# Mutational analysis of an antibody Fv against a response regulator receiver

A largely helical surface that mixes charged and nonpolar side chains poses a difficult chemical problem. Covering its hydrophobic groups also strips water from neighbouring charges, which then need new partners. The target here, a response regulator receiver from Kutzneria sp. (possibly a single domain of the protein), presents such a surface to an antibody Fv.

Target sequence: MFSYGTHGFQEIDAQFLLLYTLVAQSALQSVGRARMAEEQIEQLRAAMESRAVIEQAKGILMAVRGLTDDQAFQELVAQSQRDNVKLRTVARRFVAMATGRVPGAKAGEGQ

Starting design: VH: QVQLQQSGAELVKPGASVKLSCTPSGFSVNDIEIQWVKQRPEQGLEWIGRIIPEENNIKYDPKFQGKATITADTSSNTAYLQLSSLTSEDTAVYYCASEDLILRPGGGFQYWGQGTTVTVSS VL: DIEMTQSPSSLGVSVGEKVTMSCKSSQNLFQPNTKKNYLAWYQQKPGQSPKLLIYWASTRESGVPDRFTGTGSGTDFTLTISSVKAEDLAVYYCQQGYTAPGTFGAGTKLELK

The predicted pose of the binder on its target:
């Protein structure tokens, strides 16, 4: 028996619409959370890379110049200010130049 | 040790453009900062600008804005200085140079190319 | 821009003579955080590229003879050659490394009397 009565059928249709809305809302919330999580992961990765390259540059200066941790950092900051470039850019140049050097060339030049 | 090899002498007409090259040996151009310096006949040294190729980070002295264009090409391992709208004021030797950031940060340019003579003649 | 003023513009000398030349900057080149004066001296012989002699105002580059001495701080700097040799006849430039653009002085030409 079909009941096309406006009350019975409308109430069933409203319940399906509510369920579909709740499922759709939950799916949209899950997509939003995944997108925010992806953004947070990318921000954290970028921050870790920036810190890593700065610590590598500091380590090179500490080893080569006998500087303390703070002195090495101040050298990088001074270069950043001198060139008006970000600290990560300065650090990356230091690491790139150091990794391109031939070991032993320093021994012939100044010690 | 960085060695910088520059392109040969150029004789050019006023109003033309010229593109000078600087090729490091022992390093990728992406691993160093390339500086450009101008020296007119019997005159002093003028800093033109520099490039950090990995970051495509370029800075010019304001006097050379619009005159000089500094680029780098990783595939040819070469940095370039292009000079446009040449006049007799552009007749000079042009050097590329690089700082030793490890041993002498902020200590000036330890490594110099041999220079490229550009002569602008009507 | 930081202006760099060198004097004298030229200097006549005899071999064995002590010579002194001046470089003055329009701004203080001392960085308190690193405790360095960012001043370099170059030697340029005819037909050659400039050669770095002194960096951080007073530190000699490797292979530079002891007769070359850089002194000074802040805005006033001096290059001294204690006993000039014929091979020292060149133009000498100072350059500030405190901020870009790295400004050069006009040079001091050292020539025989």
């Amino acid at each position: 028996m079909f009941s096309y009565g406006t009350h019975g059928f409308q109430e069933i249709d409203a319940q399906f619409l509510l369920l579909y809305t709740l499922v759709a809302q939950s799916a949209l919330q899950s997509v939003g959370r995944a997108r925010m999580a992806e953004e947070q992961i990318e921000q954290l990765r970028a921050a870790m890379e920036s810190r890593a390259v700065i610590e590598q540059a500091k380590g090179i200066l500490m080893a080569v110049r006998g500087l303390t941790d703070d002195q090495a950092f101040q050298e990088l900051v001074a270069q950043s200010q001198r060139d008006n470039v970000k600290l990560r850019t300065v650090a990356r140049r230091f690491v790139a130049m150091a990794t391109g050097r031939v070991p032993g060339a320093k021994a012939g030049e100044g010690q | 040790q960085v060695q910088l090899q520059q392109s040969g002498a150029e004789l050019v007409k006023p109003g033309a453009s010229v593109k000078l090259s600087c090729t490091p040996s022992g390093f990728s151009v992406n691993d160093i900062e390339i500086q450009w310096v101008k020296q007119r006949p019997e005159q002093g040294l003028e800093w033109i600008g520099r490039i950090i190729p990995e970051e495509n980070n370029i800075k010019y002295d304001p006097k050379f804005q619009g005159k000089a264009t500094i680029t780098a090409d990783t595939s040819s391992n070469t940095a370039y200085l292009q000079l446009s709208s040449l006049t007799s004021e552009d007749t000079a030797v042009y050097y590329c140079a690089s700082e030793d950031l490890i041993l002498r940060p902020g200590g000036g340019f330890q490594y110099w190319g041999q220079g490229t003579t550009v002569t602008v003649s009507s | 821009d930081i202006e760099m003023t060198q004097s004298p513009s030229s200097l006549g000398v005899s071999v064995g003579e002590k010579v002194t030349m001046s470089c003055k900057s329009s701004q203080n080149l001392f960085q308190p955080n690193t405790k360095k004066n960012y001043l370099a001296w170059y030697q340029q012989k005819p037909g050659q590229s400039p050669k770095l002699l002194i960096y951080w105002a007073s530190t000699r580059e490797s292979g530079v003879p002891d007769r070359f001495t850089g002194t000074g701080s802040g805005t006033d700097f001096t290059l001294t050659i204690s006993s000039v040799k014929a091979e020292d006849l060149a133009v000498y430039y100072c350059q500030q490394g405190y901020t870009a653009p790295g400004t050069f002085g006009a040079g001091t030409k050292l020539e025989l009397k």

All structures and binding changes are computed from predicted interfaces, not measured. The prefixes H: and L: mark the binder's heavy and light chains, and unprefixed residues belong to the target. Numbering is sequential along each chain and follows no antibody scheme. Each candidate is built from, and compared with, the working design, meaning the best so far.

## 1. Mutations in CDR-H3 and CDR-L1

With H:p.Arg104Gly + L:p.Thr34Gln, computed binding goes up. The starting design cannot be placed reliably on the target, whereas this candidate can: H:Gly104 lightly touches Arg65, Glu75 and Gln79, and L:Gln34 rests against Ala78. Removing a bulky cation near Arg65 may relieve repulsion, although neither mutation is tested alone. Both enter the working design.

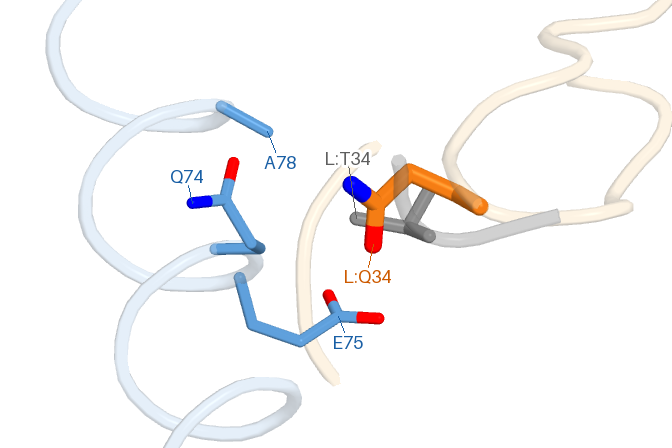
L:p.Thr34Gln is shown with the old side chain in gray, the new one in orange, and target Gln74, Glu75 and Ala78 in blue. These views use one predicted model apiece and draw its polar contacts as dashes; the discussion ignores those that don't recur across predictions.

## 2. Mutations in CDR-H1 and CDR-H3

H:p.Phe27Trp + H:p.Leu103Glu gives a large predicted loss. In the working design, H:Phe27 lies against Met97 and Gly100, and H:Leu103 makes a backbone hydrogen bond to Arg65. The candidate has no dependable pose, so crowding by the larger indole ring is only a conjecture. Neither mutation is kept.

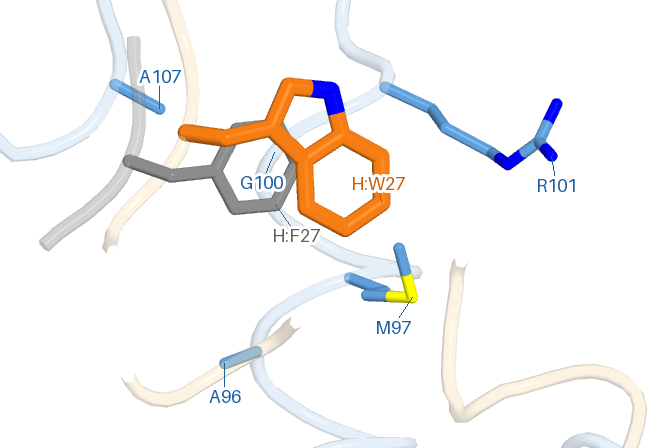
H:p.Phe27Trp is overlaid on the earlier design's pose, near target Ala96, Met97 and Gly100.

## 3. Mutations in CDR-H2 and CDR-L1

H:p.Asn56Gly + L:p.Gln34Thr leaves computed binding essentially unchanged. Neither H:Asn56 nor its replacement has a stable target contact. The restored L:Thr34 meets Glu75 where glutamine meets Ala78, and H:Ile102 gains packing against Val64. This light-chain position seems to tolerate either polar residue. The working design stays as it is.

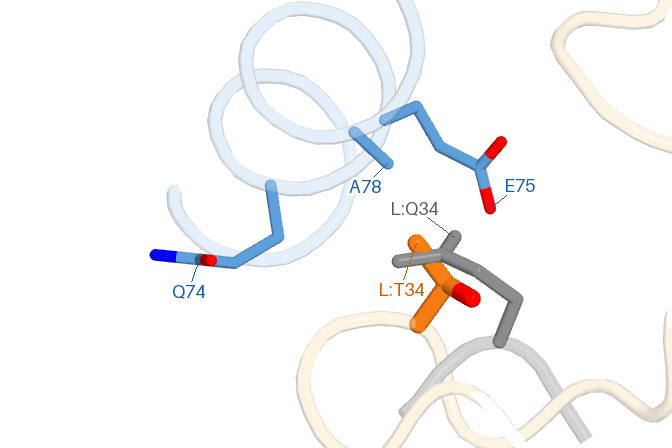
L:p.Gln34Thr appears beside target Gln74, Glu75 and Ala78.

## 4. Mutations in CDR-H2 and CDR-L3

Computed binding goes down with H:p.Arg50Lys + L:p.Gly97Leu. Beforehand, H:Arg50 grazes Asp83 and L:Gly97 forms a backbone hydrogen bond to Arg82; afterwards, the Fv's placement is uncertain. Leucine may not fit the space or backbone geometry available to glycine, and lysine lacks arginine's broad hydrogen-bonding group. The pair is set aside.

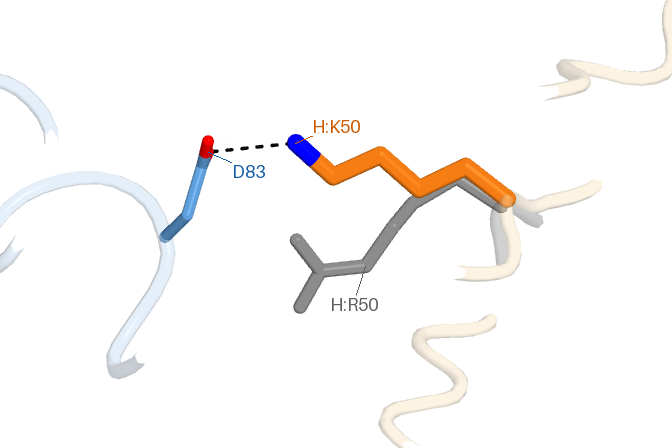
H:p.Arg50Lys is drawn with target Asp83.

## 5. Mutations across the heavy-chain loops

A large predicted loss follows H:p.Asp31Lys + H:p.Arg50His + H:p.Tyr111Arg. In the working design, H:Asp31 forms a salt bridge with Arg92 and contacts Ala96, H:Arg50 skims Asp83, and H:Tyr111 hydrogen-bonds to Arg101. The candidate yields no reliable pose. Placing cations beside target arginines is a plausible cause, and all three mutations are discarded.

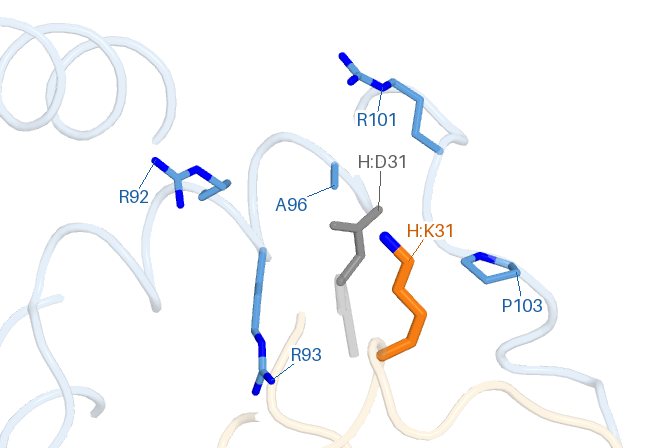
H:p.Asp31Lys is shown near target Arg92, Arg93 and Ala96.

## 6. Mutations in CDR-H1 and CDR-L2

H:p.Ser28Pro + H:p.Glu33Asp + L:p.Trp56Gln gives a large predicted gain. H:Glu33 pairs with Arg93 but also lies near the like-charged Asp83. The shorter H:Asp33 keeps the salt bridge without that close approach. H:Pro28, like the serine, has no persistent contact, and L:Gln56 gives up tryptophan's marginal touch on Arg65.

Reduced repulsion and a stiffer loop may contribute. However, H:Glu99 now approaches Asp83 and H:Leu103 loses its bond to Arg65, so the contacts explain the result only partly. All three mutations are carried forward.

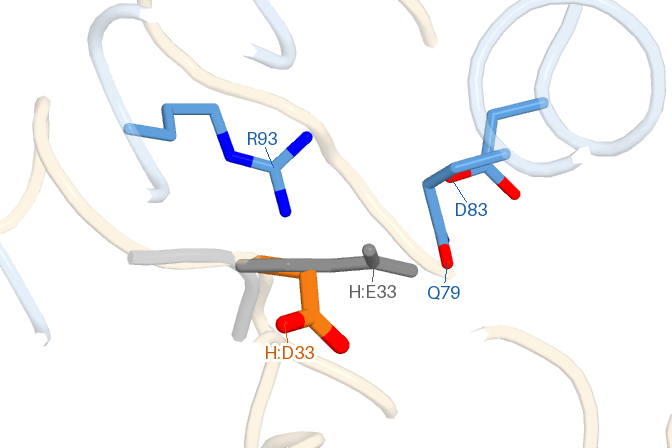
H:p.Glu33Asp appears with target Gln79, Asp83 and Arg93.

## 7. Mutations in CDR-H3 and CDR-L1

For H:p.Pro105His + L:p.Gln34Tyr, computed binding goes down. H:His105 retains proline's packing against Ala78 and Gln79 and adds a hydrogen bond and packing with Glu75. L:Tyr34 lies against Gln74 and Ala78, exchanging glutamine's bond to the Gln74 backbone for one to Gln81. These contacts do not explain the loss, though proline's rigidity may matter. The candidate is dropped.

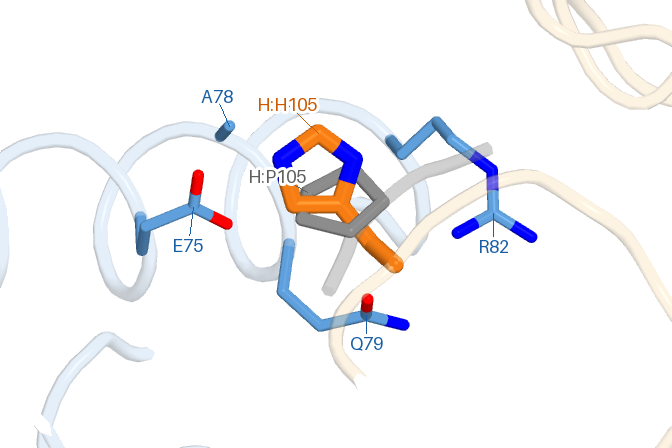
H:p.Pro105His is shown among target Glu75, Ala78, Gln79 and Arg82.

## 8. Mutations in CDR-H1 and CDR-H3

H:p.Phe27Val + H:p.Asp31Glu + H:p.Leu103Arg produces a predicted loss. H:Val27 loses the ring's contact with Met97 and only brushes Ala96. H:Glu31 still meets Ala96 but no longer pairs with Arg92, and the backbone bond from H:Asn30 to Arg92 also disappears. H:Arg103, like leucine, scarcely reaches Arg65. Conserving a charge evidently need not conserve its salt bridge. None of the mutations is retained.

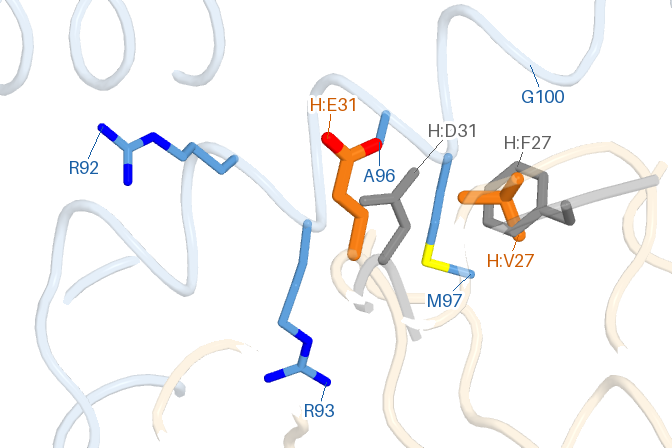
H:p.Asp31Glu + H:p.Phe27Val is drawn with target Arg92, Ala96 and Met97.

## 9. Mutations in CDR-H2 and CDR-H3

With H:p.Asn57Ser + H:p.Ile102Pro, computed binding goes down sharply. H:Asn57 bonds to the Asn84 backbone and packs against Val85, both of which the shorter serine hardly reaches. H:Pro102 keeps Phe94 and Ala98 and trades Arg101 for Met97, but lacks isoleucine's backbone bond to Arg65. Proline has no amide hydrogen and restricts the backbone, which could account for that missing bond. The working design stands.

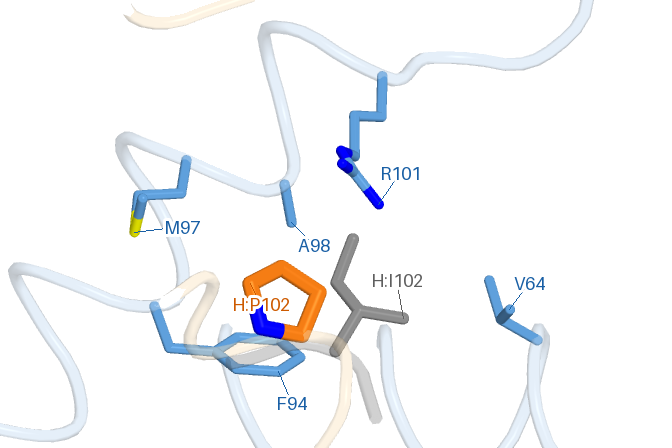
H:p.Ile102Pro appears near target Phe94, Met97, Ala98 and Arg101.

## 10. Mutations in CDR-H2 and CDR-H3

H:p.Ile52Val + H:p.Asp100Gly brings a large predicted loss. H:Ile52 spans Asp83, Val85 and Arg93, whereas valine reaches only Val85. H:Gly100 forfeits aspartate's salt bridge with Arg101 and most of its contact with Met97. The neighbours also rearrange: H:Leu101 leaves Gln79 and Arg93 while gaining Ala98 and a backbone bond to Arg65, and H:Leu103 replaces H:Ile102 against Phe94. Thinner packing and a looser loop may both contribute, and neither mutation is kept.

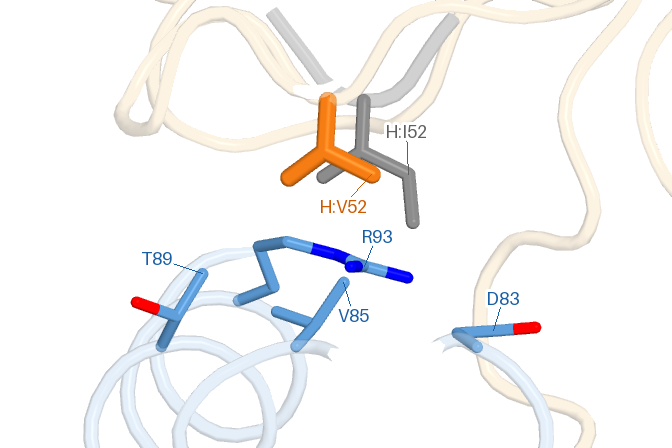
H:p.Ile52Val is shown with target Asp83, Val85, Thr89 and Arg93.

## 11. Mutations in CDR-H2, CDR-H3 and CDR-L1

Computed binding falls steeply with H:p.Glu55Gln + H:p.Asp100Asn + L:p.Gln34Met. H:Gln55 preserves glutamate's contacts with Val85, Lys86 and Thr89, while H:Asn100 keeps Met97 but loses the Arg101 salt bridge. L:Met34 lies along Gln74, Glu75 and Ala78 without glutamine's hydrogen bond. Elsewhere, H:Glu54 loses packing against Arg92 and H:Pro105 gains Glu75. Neutralising two acids beside a basic surface probably weakens the modelled attraction, even where contacts survive. The candidate is rejected.

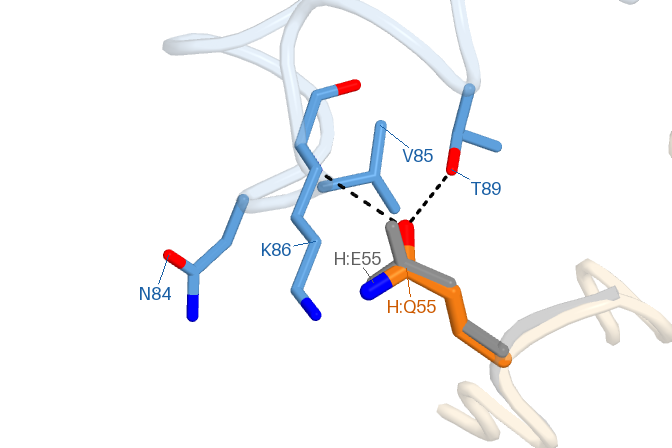
H:p.Glu55Gln is drawn beside target Asn84, Val85, Lys86 and Thr89.

## 12. Mutations within CDR-H3

The result of H:p.Leu101Val + H:p.Gly106Arg is a large predicted loss. H:Leu101 nestles among Gln79, Arg93, Phe94 and Met97, and H:Gly106 just touches Arg82; the mutated Fv has no trustworthy placement. Valine may be too short for this patch, or the new arginine may repel Arg82. Both mutations are discarded.

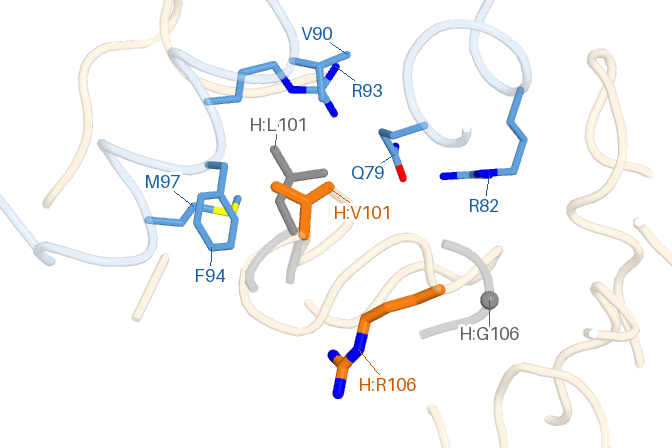
H:p.Leu101Val + H:p.Gly106Arg appears with target Gln79, Arg82, Arg93, Phe94 and Met97.

## 13. Mutations in CDR-L1 and CDR-L3

Computed binding goes up with L:p.Tyr38Asn + L:p.Pro101Val. L:Tyr38 only grazes Ala78, and neither L:Pro101 nor either new residue holds a stable contact. Elsewhere, H:Ile102 gains packing against Arg65, H:Pro105 meets Arg82 and L:Asn33 hydrogen-bonds to Gln74, while H:Leu101 leaves Gln79. The effect appears indirect, perhaps through resettling of adjacent loops. Both mutations join the working design.

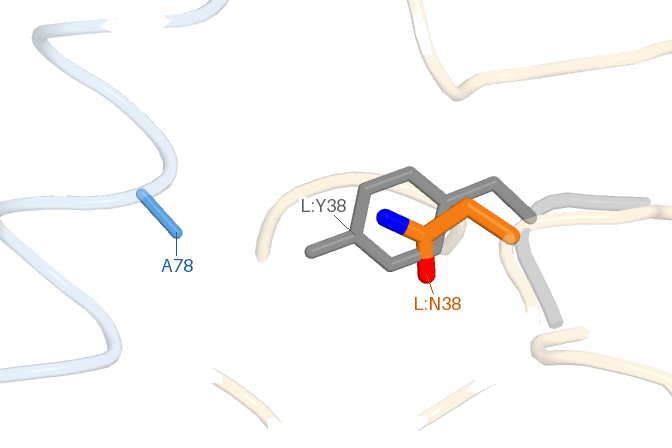
L:p.Tyr38Asn is shown with target Ala78.

## 14. Mutations in CDR-H3 and CDR-L3

H:p.Tyr111Asn + L:p.Ala100Tyr leads to a predicted loss. H:Tyr111 now has no lasting contact, nor does its replacement, and L:Tyr100 touches Arg82 and Asp83 as faintly as alanine does. H:Pro105 loses Arg82, but H:Arg50 gains a salt bridge with Asp83 and H:Leu101 regains Gln79. The contacts offer no clear explanation, and the pair is not adopted.

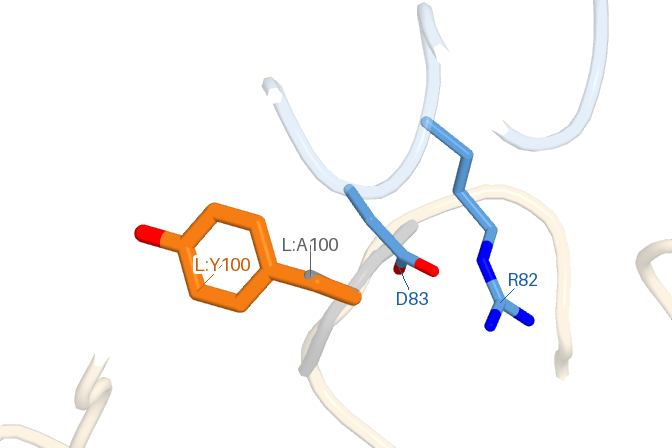
L:p.Ala100Tyr is drawn near target Arg82 and Asp83.

## 15. Mutations within CDR-H3

With H:p.Asp100Tyr + H:p.Leu101Trp + H:p.Ile102Tyr, computed binding drops greatly. H:Tyr100, like the aspartate at this stage, only brushes Met97. H:Trp101 keeps Phe94 but exchanges Arg93 and Met97 for Leu76, Gln79 and Val90. H:Tyr102 retains Phe94 and Ala98 but loses Arg65. The pose shifts, breaking the bonds from H:Asn30 and H:Asp31 to Arg92 and separating H:Pro105 from Ala78. The combined aromatic bulk seems to displace the Fv, and the working design is unchanged.

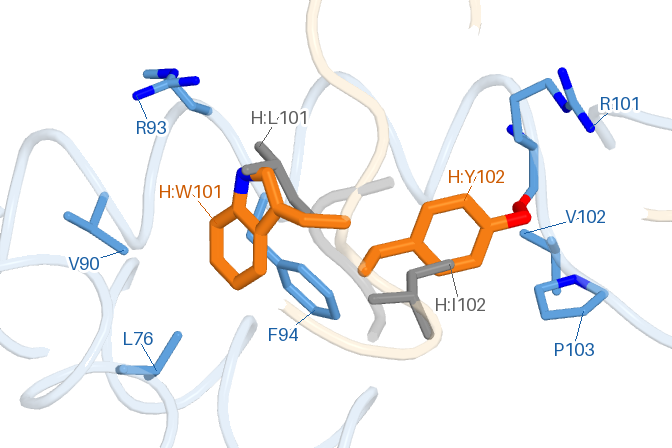
H:p.Ile102Tyr + H:p.Leu101Trp appears among target Leu76, Val90, Arg93 and Phe94.

## 16. Mutations in CDR-H1 and CDR-H3

A predicted loss accompanies H:p.Asp33Tyr + H:p.Leu101Tyr + H:p.Pro105Leu. H:Tyr33 packs against Arg93, which the aspartate now only skims, but H:Tyr101 loses Arg93 while keeping Phe94 and Met97. H:Leu105 holds Gln79 and relinquishes Ala78 and Arg82. H:Arg50 also loses its bond to the Asp83 backbone, and H:Ile52 parts from Asp83 and Arg93. The larger side chains may hold their neighbours away from the target. None is carried forward.

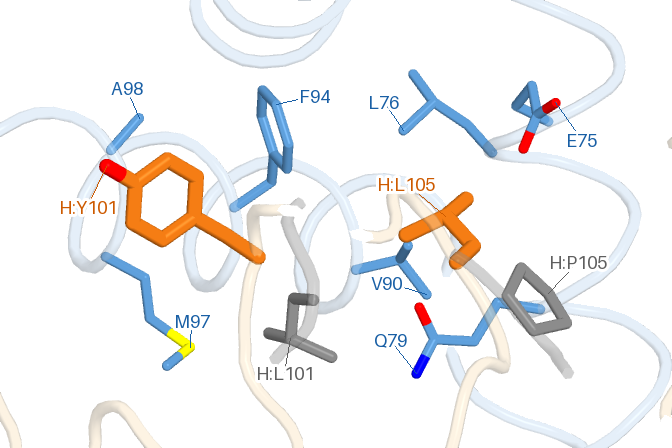
H:p.Leu101Tyr + H:p.Pro105Leu is shown with target Gln79, Phe94 and Met97.

## 17. Mutations in CDR-H1 and CDR-H3

H:p.Phe27Ser + H:p.Leu101Tyr causes a large predicted loss. Both original residues lie against Met97, with H:Leu101 also covering Arg93 and Phe94, and the candidate cannot be placed with confidence. Disturbing both partners of Met97 plausibly undermines this hydrophobic patch. The mutations are not kept.

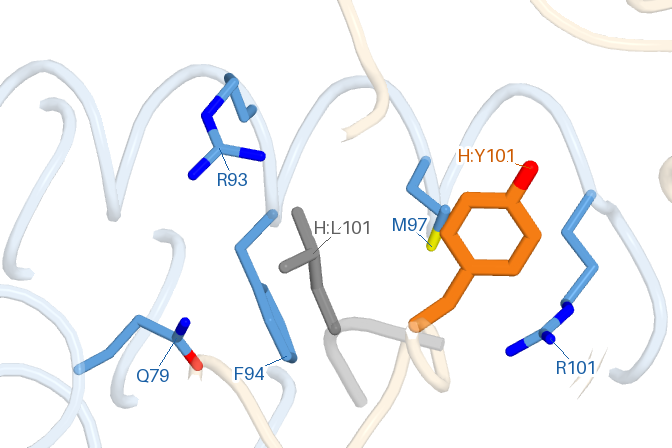
H:p.Leu101Tyr is overlaid on the earlier design's pose, near target Arg93, Phe94 and Met97.

## The resulting design and the preferences of the site

The best design overall is candidate 13, which carries H:p.Ser28Pro + H:p.Glu33Asp + H:p.Arg104Gly + L:p.Thr34Gln + L:p.Tyr38Asn + L:p.Trp56Gln + L:p.Pro101Val. It shows a large predicted gain over the start, and its interface is modelled with moderate confidence.

Final design: VH: QVQLQQSGAELVKPGASVKLSCTPSGFPVNDIDIQWVKQRPEQGLEWIGRIIPEENNIKYDPKFQGKATITADTSSNTAYLQLSSLTSEDTAVYYCASEDLILGPGGGFQYWGQGTTVTVSS VL: DIEMTQSPSSLGVSVGEKVTMSCKSSQNLFQPNQKKNNLAWYQQKPGQSPKLLIYQASTRESGVPDRFTGTGSGTDFTLTISSVKAEDLAVYYCQQGYTAVGTFGAGTKLELK

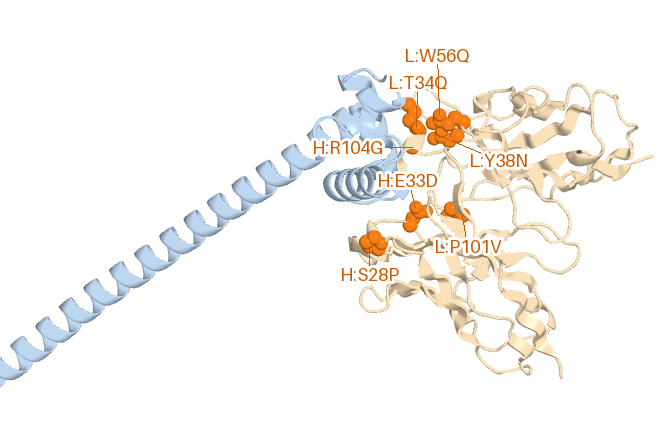
The whole final complex is shown with the target in pale blue, the binder in pale orange, and side chains that differ from the start as orange spheres.

Because the mutations come in groups, preferences at single positions remain inferences. At the hydrophobic patch, the predictions favor medium-sized aliphatic side chains: H:Leu101 against Arg93, Phe94 and Met97, and H:Ile102 against Arg65, Phe94 and Ala98. The ring of H:Phe27 adds cover for Met97, and compact H:Pro105 fits against Ala78, Gln79 and Arg82. Backbone hydrogen bonds link H:Ile102 and H:Leu103 to Arg65, H:Asn30 to Arg92, and L:Gly97 to Arg82.

Around this patch, the predictions favor acids of suitable length facing basic residues: H:Asp31 and H:Glu54 at Arg92, H:Glu55 beside Lys86 and Thr89, and a short H:Asp33 near Arg93. H:Glu99 pairs with Arg82, although it sits close to Asp83. The stretch from Asp83 to Val85 takes packing from H:Ile52 and hydrogen bonds from H:Arg50 and H:Asn57, while the neutral amides L:Asn33 and L:Gln34 bond to Gln74 and Glu75.

The predictions disfavor new cations beside the target's arginines, neutralised acids, shortened hydrophobic contacts, aromatic crowding in CDR-H3 and proline in place of H:Ile102. On balance, they favor preserving the central contacts and adjusting the residues around them.